Scientist: The target is a bacterial PAS domain-containing protein: MSIVSRAIPAKYNGIERRGLMDALDASQSLVWFDGAGVIVDANANALRLFSYGDGDILRQDYFALCGSNSKRILADKREWARISAGDMCHTERSYTAQDGREVWSSVNFAALKNDDGSTRRVLAMFNDMGRFAWKPNDVRWGGY

The starting binder is a nanobody: EVQLVESGGGLVQAGGSLRLSCVASGITLAGNLLAWYRQPPGNERDWVATIFETALDYADSVKGRFTVSRDNAKNTLYLQMNSLEPEDTATYYCWDSDHKIWGQGTLVTVSS

Co-folded model of the target and the binder:
């Protein structure tokens, strides 16, 4: 599902569909995951949000973005299981940039299929809550 | 020395079945997020299935035909592949997300 709360209608013509995708790409921080949580693509906004170079974010995973440590990894794995199953489509929590910076985000998740039924993706749309976010403790904000 | 070793690949006729195994040494699989991937000849490695606790997830192309499971006592991850199609031809790899390690792969060839 797109960050707009509705799917892109199938009846939009090809020009309108490309225009909508370009607008989402320009305005949103987008990360695509496979079913194991491995990152398979990210747009320029997501690279900037998480302080990654173009190729550096590929082959990272959701848990790298979570900044998972031994205390958090079990909860983060359980969160991923719910996201990938479609049981959880939104969370608000801190994430960790490549340089260790705290990234407080409101995130929407959507499960995506290719038209031919091949490899499923999970799209995450990160909205940086920035300097106005309430500072969290050890527990996940909003998604746990 | 930490290893994941896949086995059970081979040549099989379309419609047939195979069971792949991935045995870990030097690490324990229990509690880990584990996955199967496959790499068709000349193509990128694609995700196939994930297991974590009781949660199972599958690529749409294999749903209903493949089953992922594990036996913690044997420190082994399994992939049961039924109703195989020629498009399932690939090298199959296991992945341990917790340790960020791959197995060496086992080749599955499905003939028509």
């Amino acid at each position: 599902m797109s960050i707009v709360s509705r799917a892109i209608p199938a009846k939009y013509n090809g020009i309108e569909r490309r225009g909508l995708m370009d607008a989402l790409d320009a305005s949103q921080s987008l990360v695509w995951f496979d079913g194991a949580g491995v990152i398979v693509d990210a747009n320029a906004n997501a690279l900037r949000l998480f302080s990654y170079g173009d190729g550096d974010i590929l082959r990272q995973d959701y848990f790298a973005l979570c900044g998972s440590n031994s205390k958090r990894i079990l909860a983060d794995k359980r969160e991923w299981a719910r996201i990938s199953a479609g049981d959880m489509c939104h969370t608000e929590r801190s994430y960790t940039a490549q340089d260790g910076r705290e990234v407080w985000s409101s995130v929407n998740f959507a499960a995506l299929k290719n038209d031919d039924g091949s490899t499923r993706r999970v799209l995450a749309m990160f909205n940086d809550m920035g300097r106005f976010a309430w500072k969290p403790n050890d527990v996940r904000w909003g998604g746990y | 020395e930490v290893q994941l070793v896949e086995s059970g690949g081979g040549l099989v006729q379309a419609g047939g079945s195979l069971r792949l195994s991935c045995v870990a040494s030097g690490i324990t699989l229990a509690g880990n997020l584990l996955a199967w991937y496959r790499q068709p000849p000349g193509n990128e490695r694609d995700w196939v299935a994930t297991i974590f606790e009781t949660a199972l997830d599958y690529a749409d192309s294999v749903k209903g035909r493949f089953t992922v499971s594990r036996d913690n006592a044997k420190n082994t991850l399994y992939l049961q592949m039924n109703s195989l199609e020629p498009e399932d031809t690939a090298t199959y790899y296991c992945w341990d997300s917790d340790h960020k390690i791959w197995g060496q792969g086992t080749l599955v060839t499905v003939s028509s």

How does it sit?

Colleague: The structures and outcomes here all come from computed models of the interface, not from measurements. Numbering runs sequentially along each chain, without an antibody scheme.

The binder's framework residues Y37 and W47 rest against target D34 and A36. All three CDR loops reach target K77, on a helix that also presents L74 and R78. Binder D60 and S61 meet the target loop around G117.

Scientist: Binder S97, in CDR3, grazes target D61 and F63. If S97Y were the only substitution, would predicted binding stay the same?

Colleague: No, it would fall sharply. No reliable bound arrangement emerges, perhaps because tyrosine needs more room than the serine leaves.

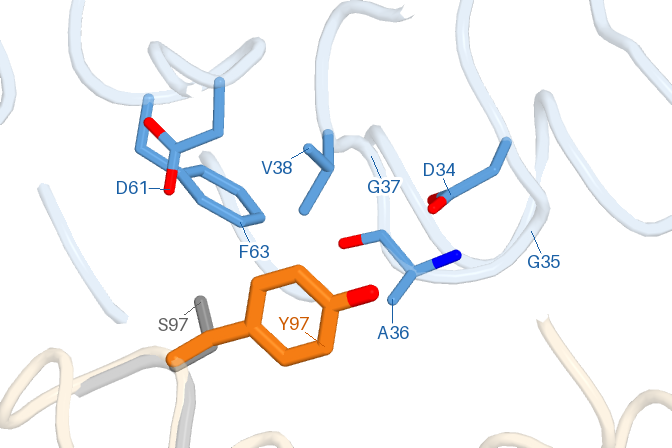
S97Y overlaid on the parent pose, with the old side chain gray, the new one orange and target residues, including D61 and F63, blue. Dashes in these pictures mark polar contacts in a single prediction; some don't hold up in repeat predictions, and the text doesn't count them.

Scientist: In CDR1, L33 lies against target A36, F63 and K77. Is L33Y predicted to be better, worse or the same?

Colleague: Far worse, with no dependable placement on the target. A larger ring tipped with a hydroxyl may suit this mostly nonpolar spot poorly.

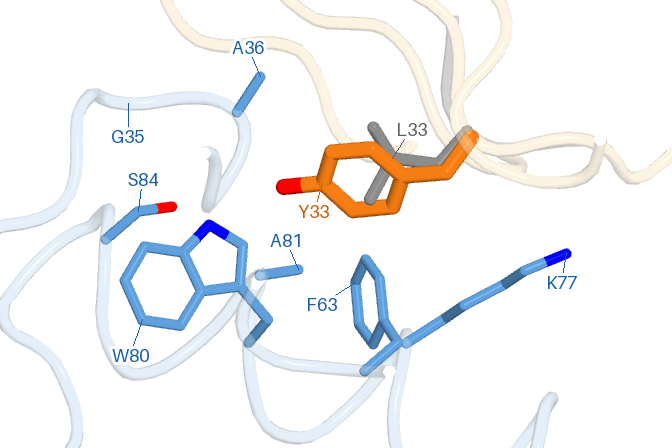
L33Y with target A36, F63, K77 and W80.

Scientist: Binder G31 hydrogen-bonds through its backbone to target K77, binder T50 bonds to the backbone of target G35, and binder E53 forms a salt bridge with target R78. With G31I+T50S+E53W, which way would binding move?

Colleague: Steeply downward, the prediction says, and the complex is uncertain. Replacing the acid removes a charge pair, but any of the three substitutions could be responsible.

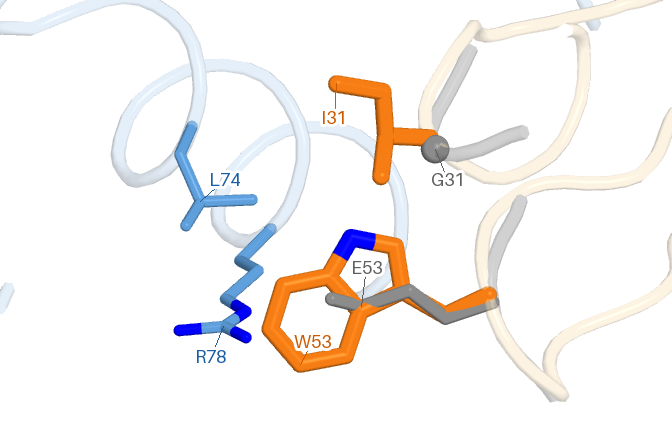
E53W and G31I overlaid on the parent pose, with target L74 and R78.

Scientist: In CDR2, F52 covers target L74, K77 and R78, while D57 pairs with target R120. Is G31A+F52I+D57F, which also changes that glycine, an upgrade or a downgrade?

Colleague: A large predicted downgrade, without a trustworthy pose. Isoleucine may cover the helix less well than a flat ring, though its effect isn't isolated.

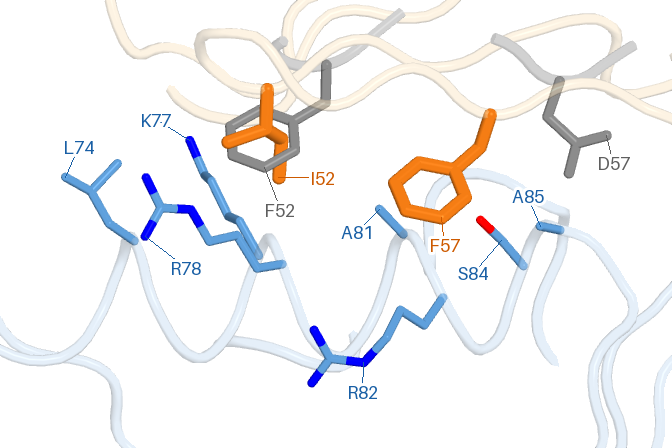
F52I and D57F with target L74, K77, R78, S84 and A85.

Scientist: Is G31P alone, at the backbone contact with target K77, predicted to improve on the parent sequence?

Colleague: No, it's a step backward. Proline makes no lasting contact and binder D98 stops packing against target K77, although binder W95 gains target V38. The rigid ring may bend CDR1 out of its hydrogen-bonding shape.

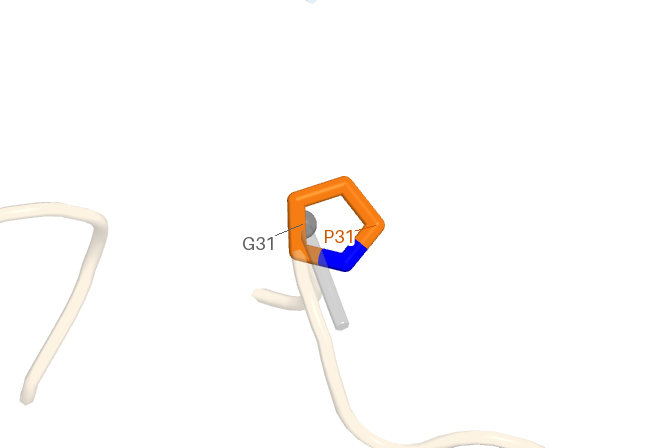
G31P, with no target residue near enough to draw.

Scientist: In CDR3, D98 lies against target K77 and forms a salt bridge with it. Describe how D98I binds compared with the parent sequence.

Colleague: Much more weakly, as modelled. Isoleucine only brushes the lysine, and binder G31 and T50 lose their hydrogen bonds. Extra packing by binder W47 and W95 doesn't compensate, suggesting that the charge pair helps position the wider interface.

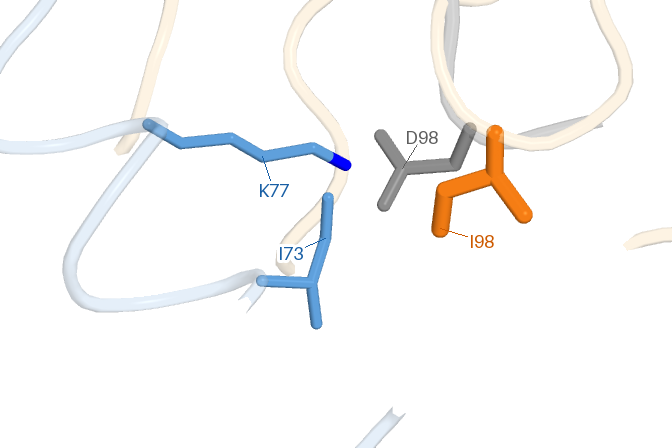
D98I with target I73 and K77.

Scientist: If that same partner of target K77 changed by D98K instead, would binding hold steady?

Colleague: No, it's predicted to drop steeply, leaving no convincing pose. A positive charge facing the target's lysine probably turns attraction into repulsion.

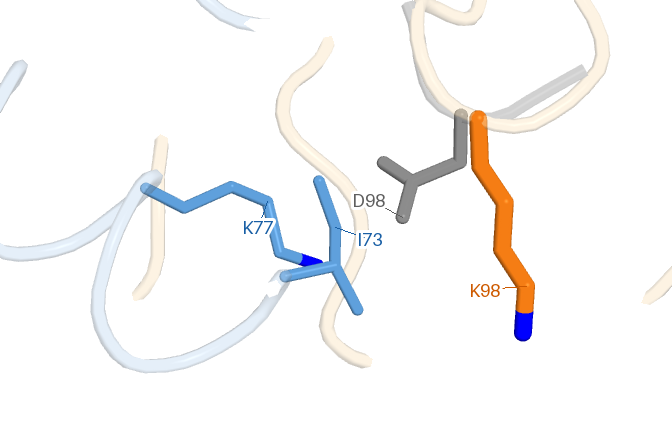
D98K overlaid on the parent pose, with target I73 and K77.

Scientist: Binder A35 skims target A36, while binder G31 and E53 hold target K77 and R78. Is G31Y+A35V+E53D better, worse or the same?

Colleague: Far worse in the prediction, with contacts too uncertain to explain it. Added bulk in CDR1 or the shorter reach of aspartate might contribute.

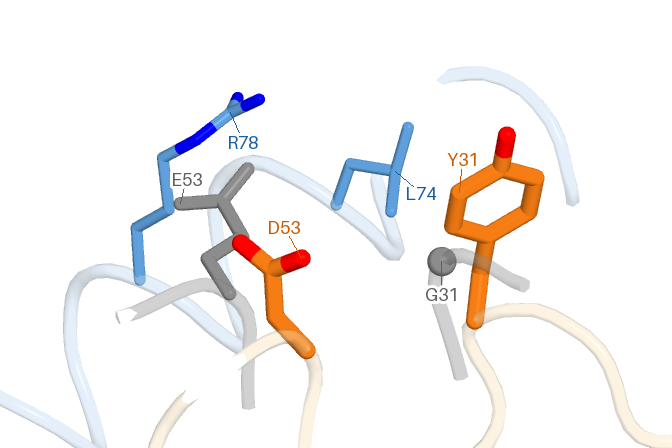
E53D and G31Y with target L74 and R78.

Scientist: G31P+F52Q+D57S changes two contacts with the target helix and the partner of target R120. Where would binding go?

Colleague: Most likely far downward, and the model finds no settled complex. Proline is already unfavorable alone, and polar glutamine may also give up the ring's packing.

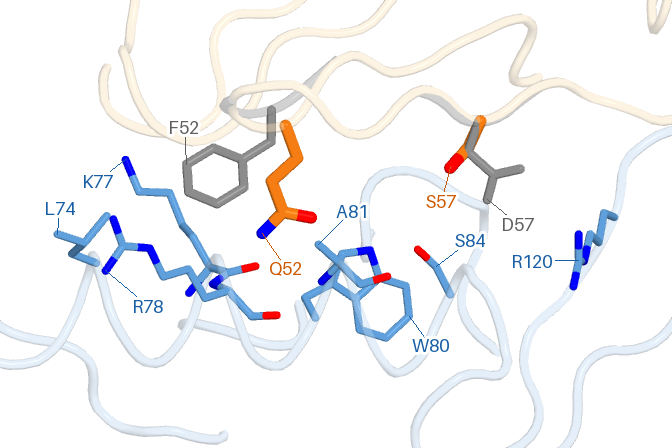
F52Q and D57S overlaid on the parent pose, with target L74, K77, R78 and R120.

Scientist: Binder H99 has no stable target contact, unlike binder G31 and D57, which engage target K77 and R120. Is G31A+D57V+H99N an upgrade or a downgrade?

Colleague: A predicted upgrade, and it becomes the parent sequence. On the binder, A31 keeps the backbone bond, N99 stays out of steady contact, and V57 settles against target S84 and A85. Binder D60 moves from target K113 to S118 and T119, and binder K63 is no longer close to the like charge of target R120. Valine plausibly suits those small helix residues, but the three substitutions can't be credited separately.

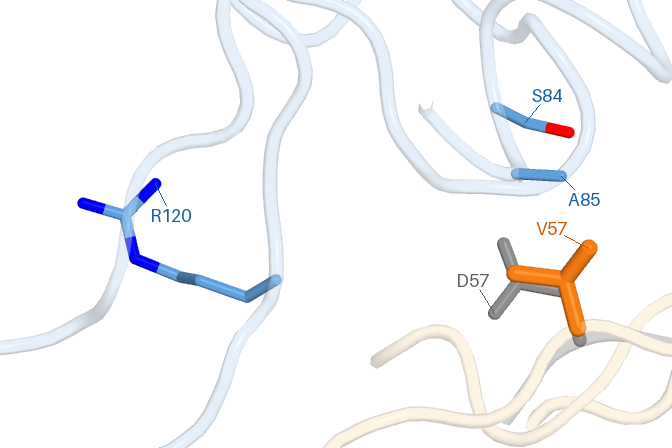
D57V with target S84, A85 and R120.

Scientist: Now binder L33 touches target A36, F63 and K77, binder V57 touches target S84 and A85, and binder N99 is free. Is L33F+V57N+N99H predicted to be an improvement?

Colleague: No, it loses ground. Binder F33 adds target W80, and binder N57 keeps its packing while bonding to the backbone of target A81. However, binder T50 loses its hydrogen bond and binder E53 its packing on target R78. The new contacts may come at the expense of more useful ones.

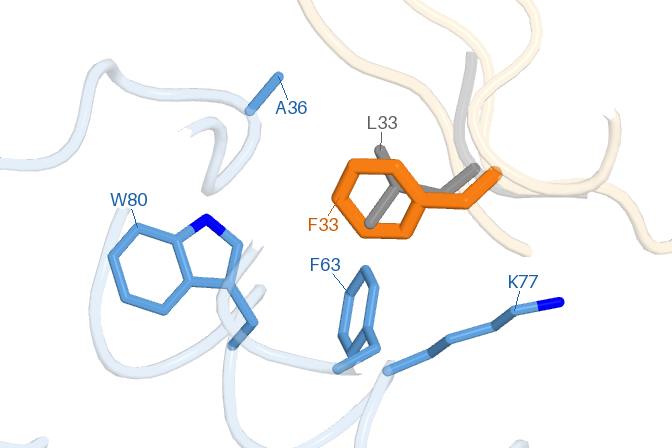
L33F with target A36, F63, K77 and W80.

Scientist: In CDR3, W95 only brushes target A36 and V38. How does W95L bind relative to the parent sequence?

Colleague: More weakly, by prediction. Leucine has no lasting contact, and binder D60 loses its hold on target T119. The large ring may support the binding face more than its light contacts suggest.

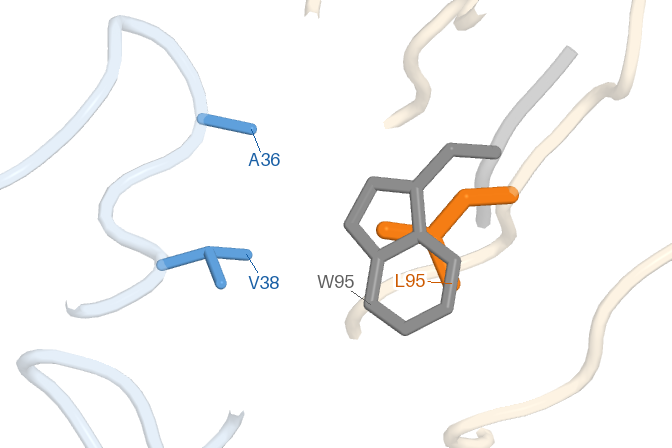
W95L with target A36 and V38.

Scientist: Back to binder S97, lightly touching target D61 and F63. With S97F alone, would binding be unchanged?

Colleague: No, computed binding falls a long way. The ring packs against target A36, V38 and F63, but binder L33 loses target A36, and binder T50 and E53 lose their hydrogen bond and packing, respectively. Given the tyrosine result, a ring here probably pushes its neighbors out of position.

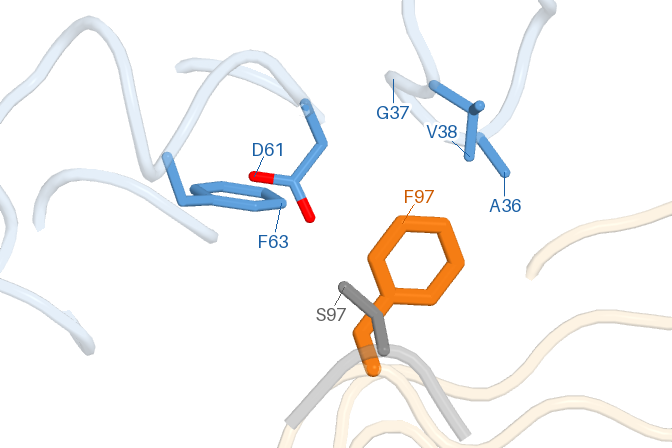
S97F with target A36, V38, D61 and F63.

Scientist: In CDR2, A59 just reaches target T119. Is A59V better, worse or the same?

Colleague: Better, as predicted, so it joins the parent sequence. Valine rests on target S118 and T119, which binder D60 gives up. Binder D46 gains a hydrogen bond to target T119, and binder W47 gains packing on target A36 and R120. The branched side chain seems to fill space beside this loop that alanine leaves open.

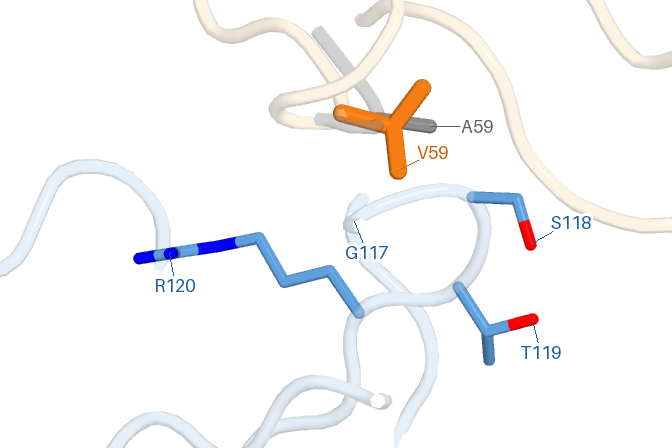
A59V with target G117, S118, T119 and R120.

Scientist: In this parent sequence, L33 rests on target A36 and F63. If it acquires L33F alone, which way does binding move?

Colleague: Probably nowhere; the prediction is about flat, so leucine stays. The ring adds target K77 and W80, but binder A31 and T50 lose their hydrogen bonds and binder W95 loses target V38. Gains and losses appear to cancel.

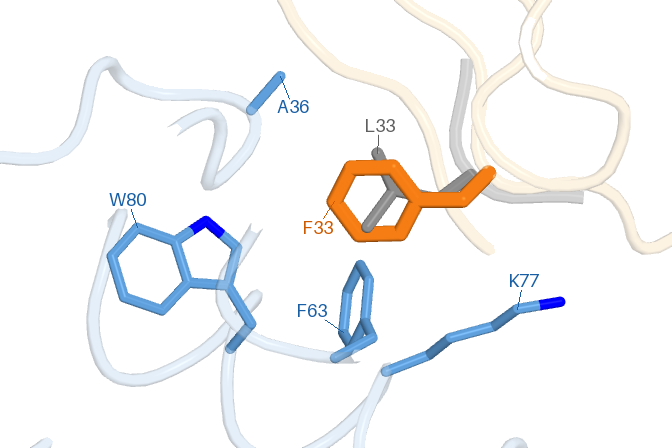
L33F with target A36, F63, K77 and W80.

Scientist: Binder V59 sits against target S118 and T119. Is V59L an upgrade or a downgrade?

Colleague: Neither; it's a predicted sideways move, and valine stays. Leucine also reaches target G117 and R120, while binder D46 and D60 lose hydrogen bonds to that loop and binder S61 loses packing. The extra length apparently just trades contacts.

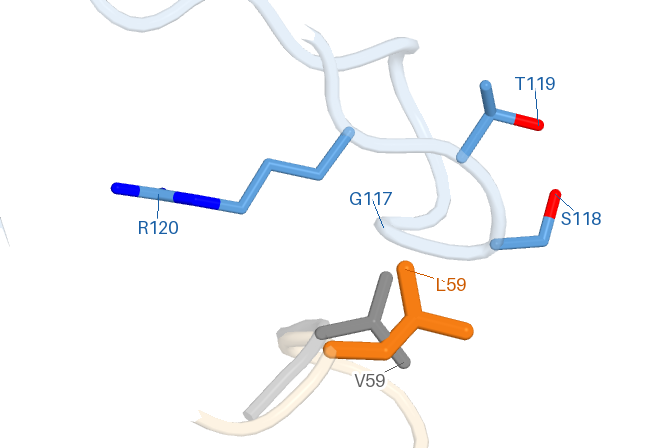
V59L with target G117, S118, T119 and R120.

Scientist: Binder F52 covers the target helix, binder S97 grazes target D61 and F63, and binder D98 pairs with target K77. Is F52Q+S97A+D98I expected to improve binding?

Colleague: No, it's a big step backward, with no credible bound pose. D98I is very damaging alone in the starting design, so this says little about the other two substitutions.

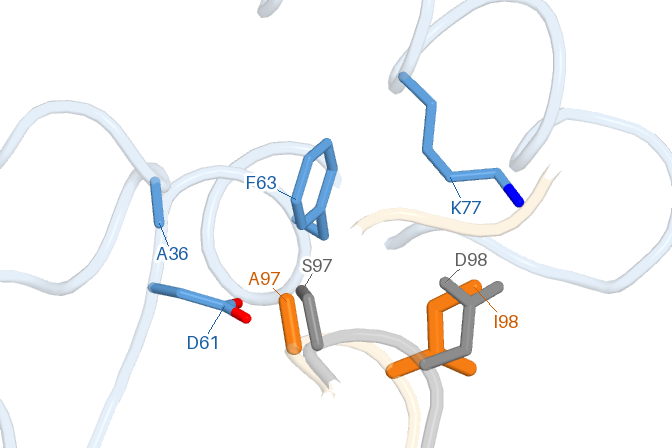
D98I and S97A overlaid on the parent pose, with target A36, D61, F63 and K77.

Scientist: T50P+F52L+S97Q changes that same ring and serine, plus the threonine bonded to target G35. How does this design compare with the parent sequence?

Colleague: It's predicted to bind far more weakly, and its placement is unresolved. Proline cannot donate threonine's hydrogen bond, though losing the ring or enlarging the serine could matter too.

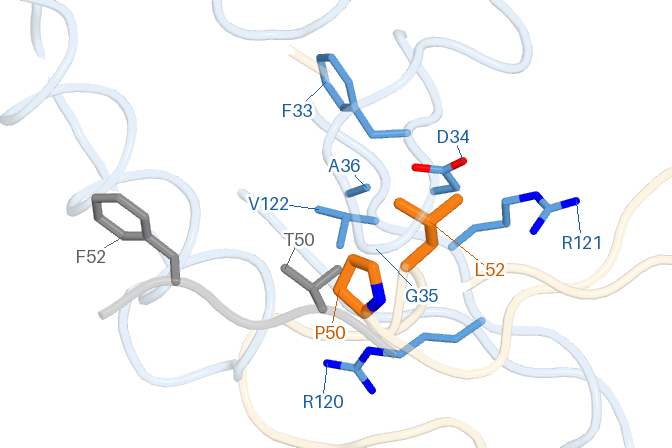
F52L and T50P overlaid on the parent pose, with target D34, G35, A36 and R120.

Scientist: Which design is best overall?

Colleague: The one carrying G31A+D57V+A59V+H99N, which has a confidently modelled interface and is predicted to bind far better than the start: EVQLVESGGGLVQAGGSLRLSCVASGITLAANLLAWYRQPPGNERDWVATIFETALVYVDSVKGRFTVSRDNAKNTLYLQMNSLEPEDTATYYCWDSDNKIWGQGTLVTVSS

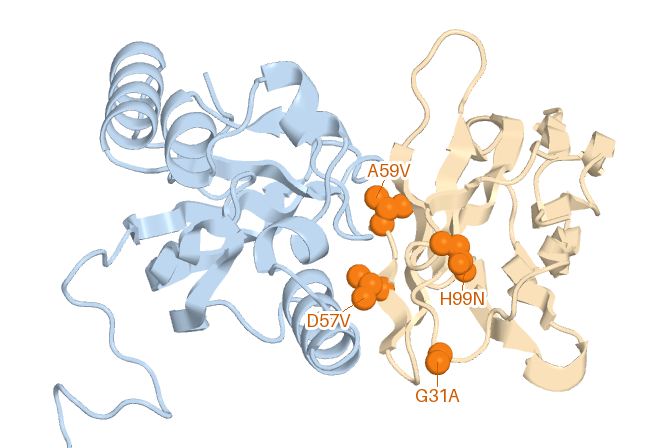
The final complex, with the target pale blue, the binder pale orange and side chains that differ from the start as orange spheres.

Scientist: So what does this target want from a binder?

Colleague: The predictions favor acids facing the target's basic helix, most clearly binder D98 at target K77. Binder E53 pairs with target R78 and binder F52 lays a ring along that helix, though neither is changed in isolation. Target D34 to A36 is held by the binder's aromatic Y37 and W47 and the hydroxyl of T50, whose hydrogen bond disappears in several weaker designs.

Elsewhere on the binder, they favor glycine or alanine at 31, leucine or phenylalanine at 33, tryptophan at 95 and a small serine at 97. Moderate nonpolar side chains suit the stretch beyond F52: valine or leucine at 59 and, less certainly, valine at 57.

They argue against proline at 31, tyrosine at 33, aromatic rings at 97, and removing or reversing the charge at 98. Extra packing tends not to help when it dislodges the hydrogen bonds to target G35 and K77.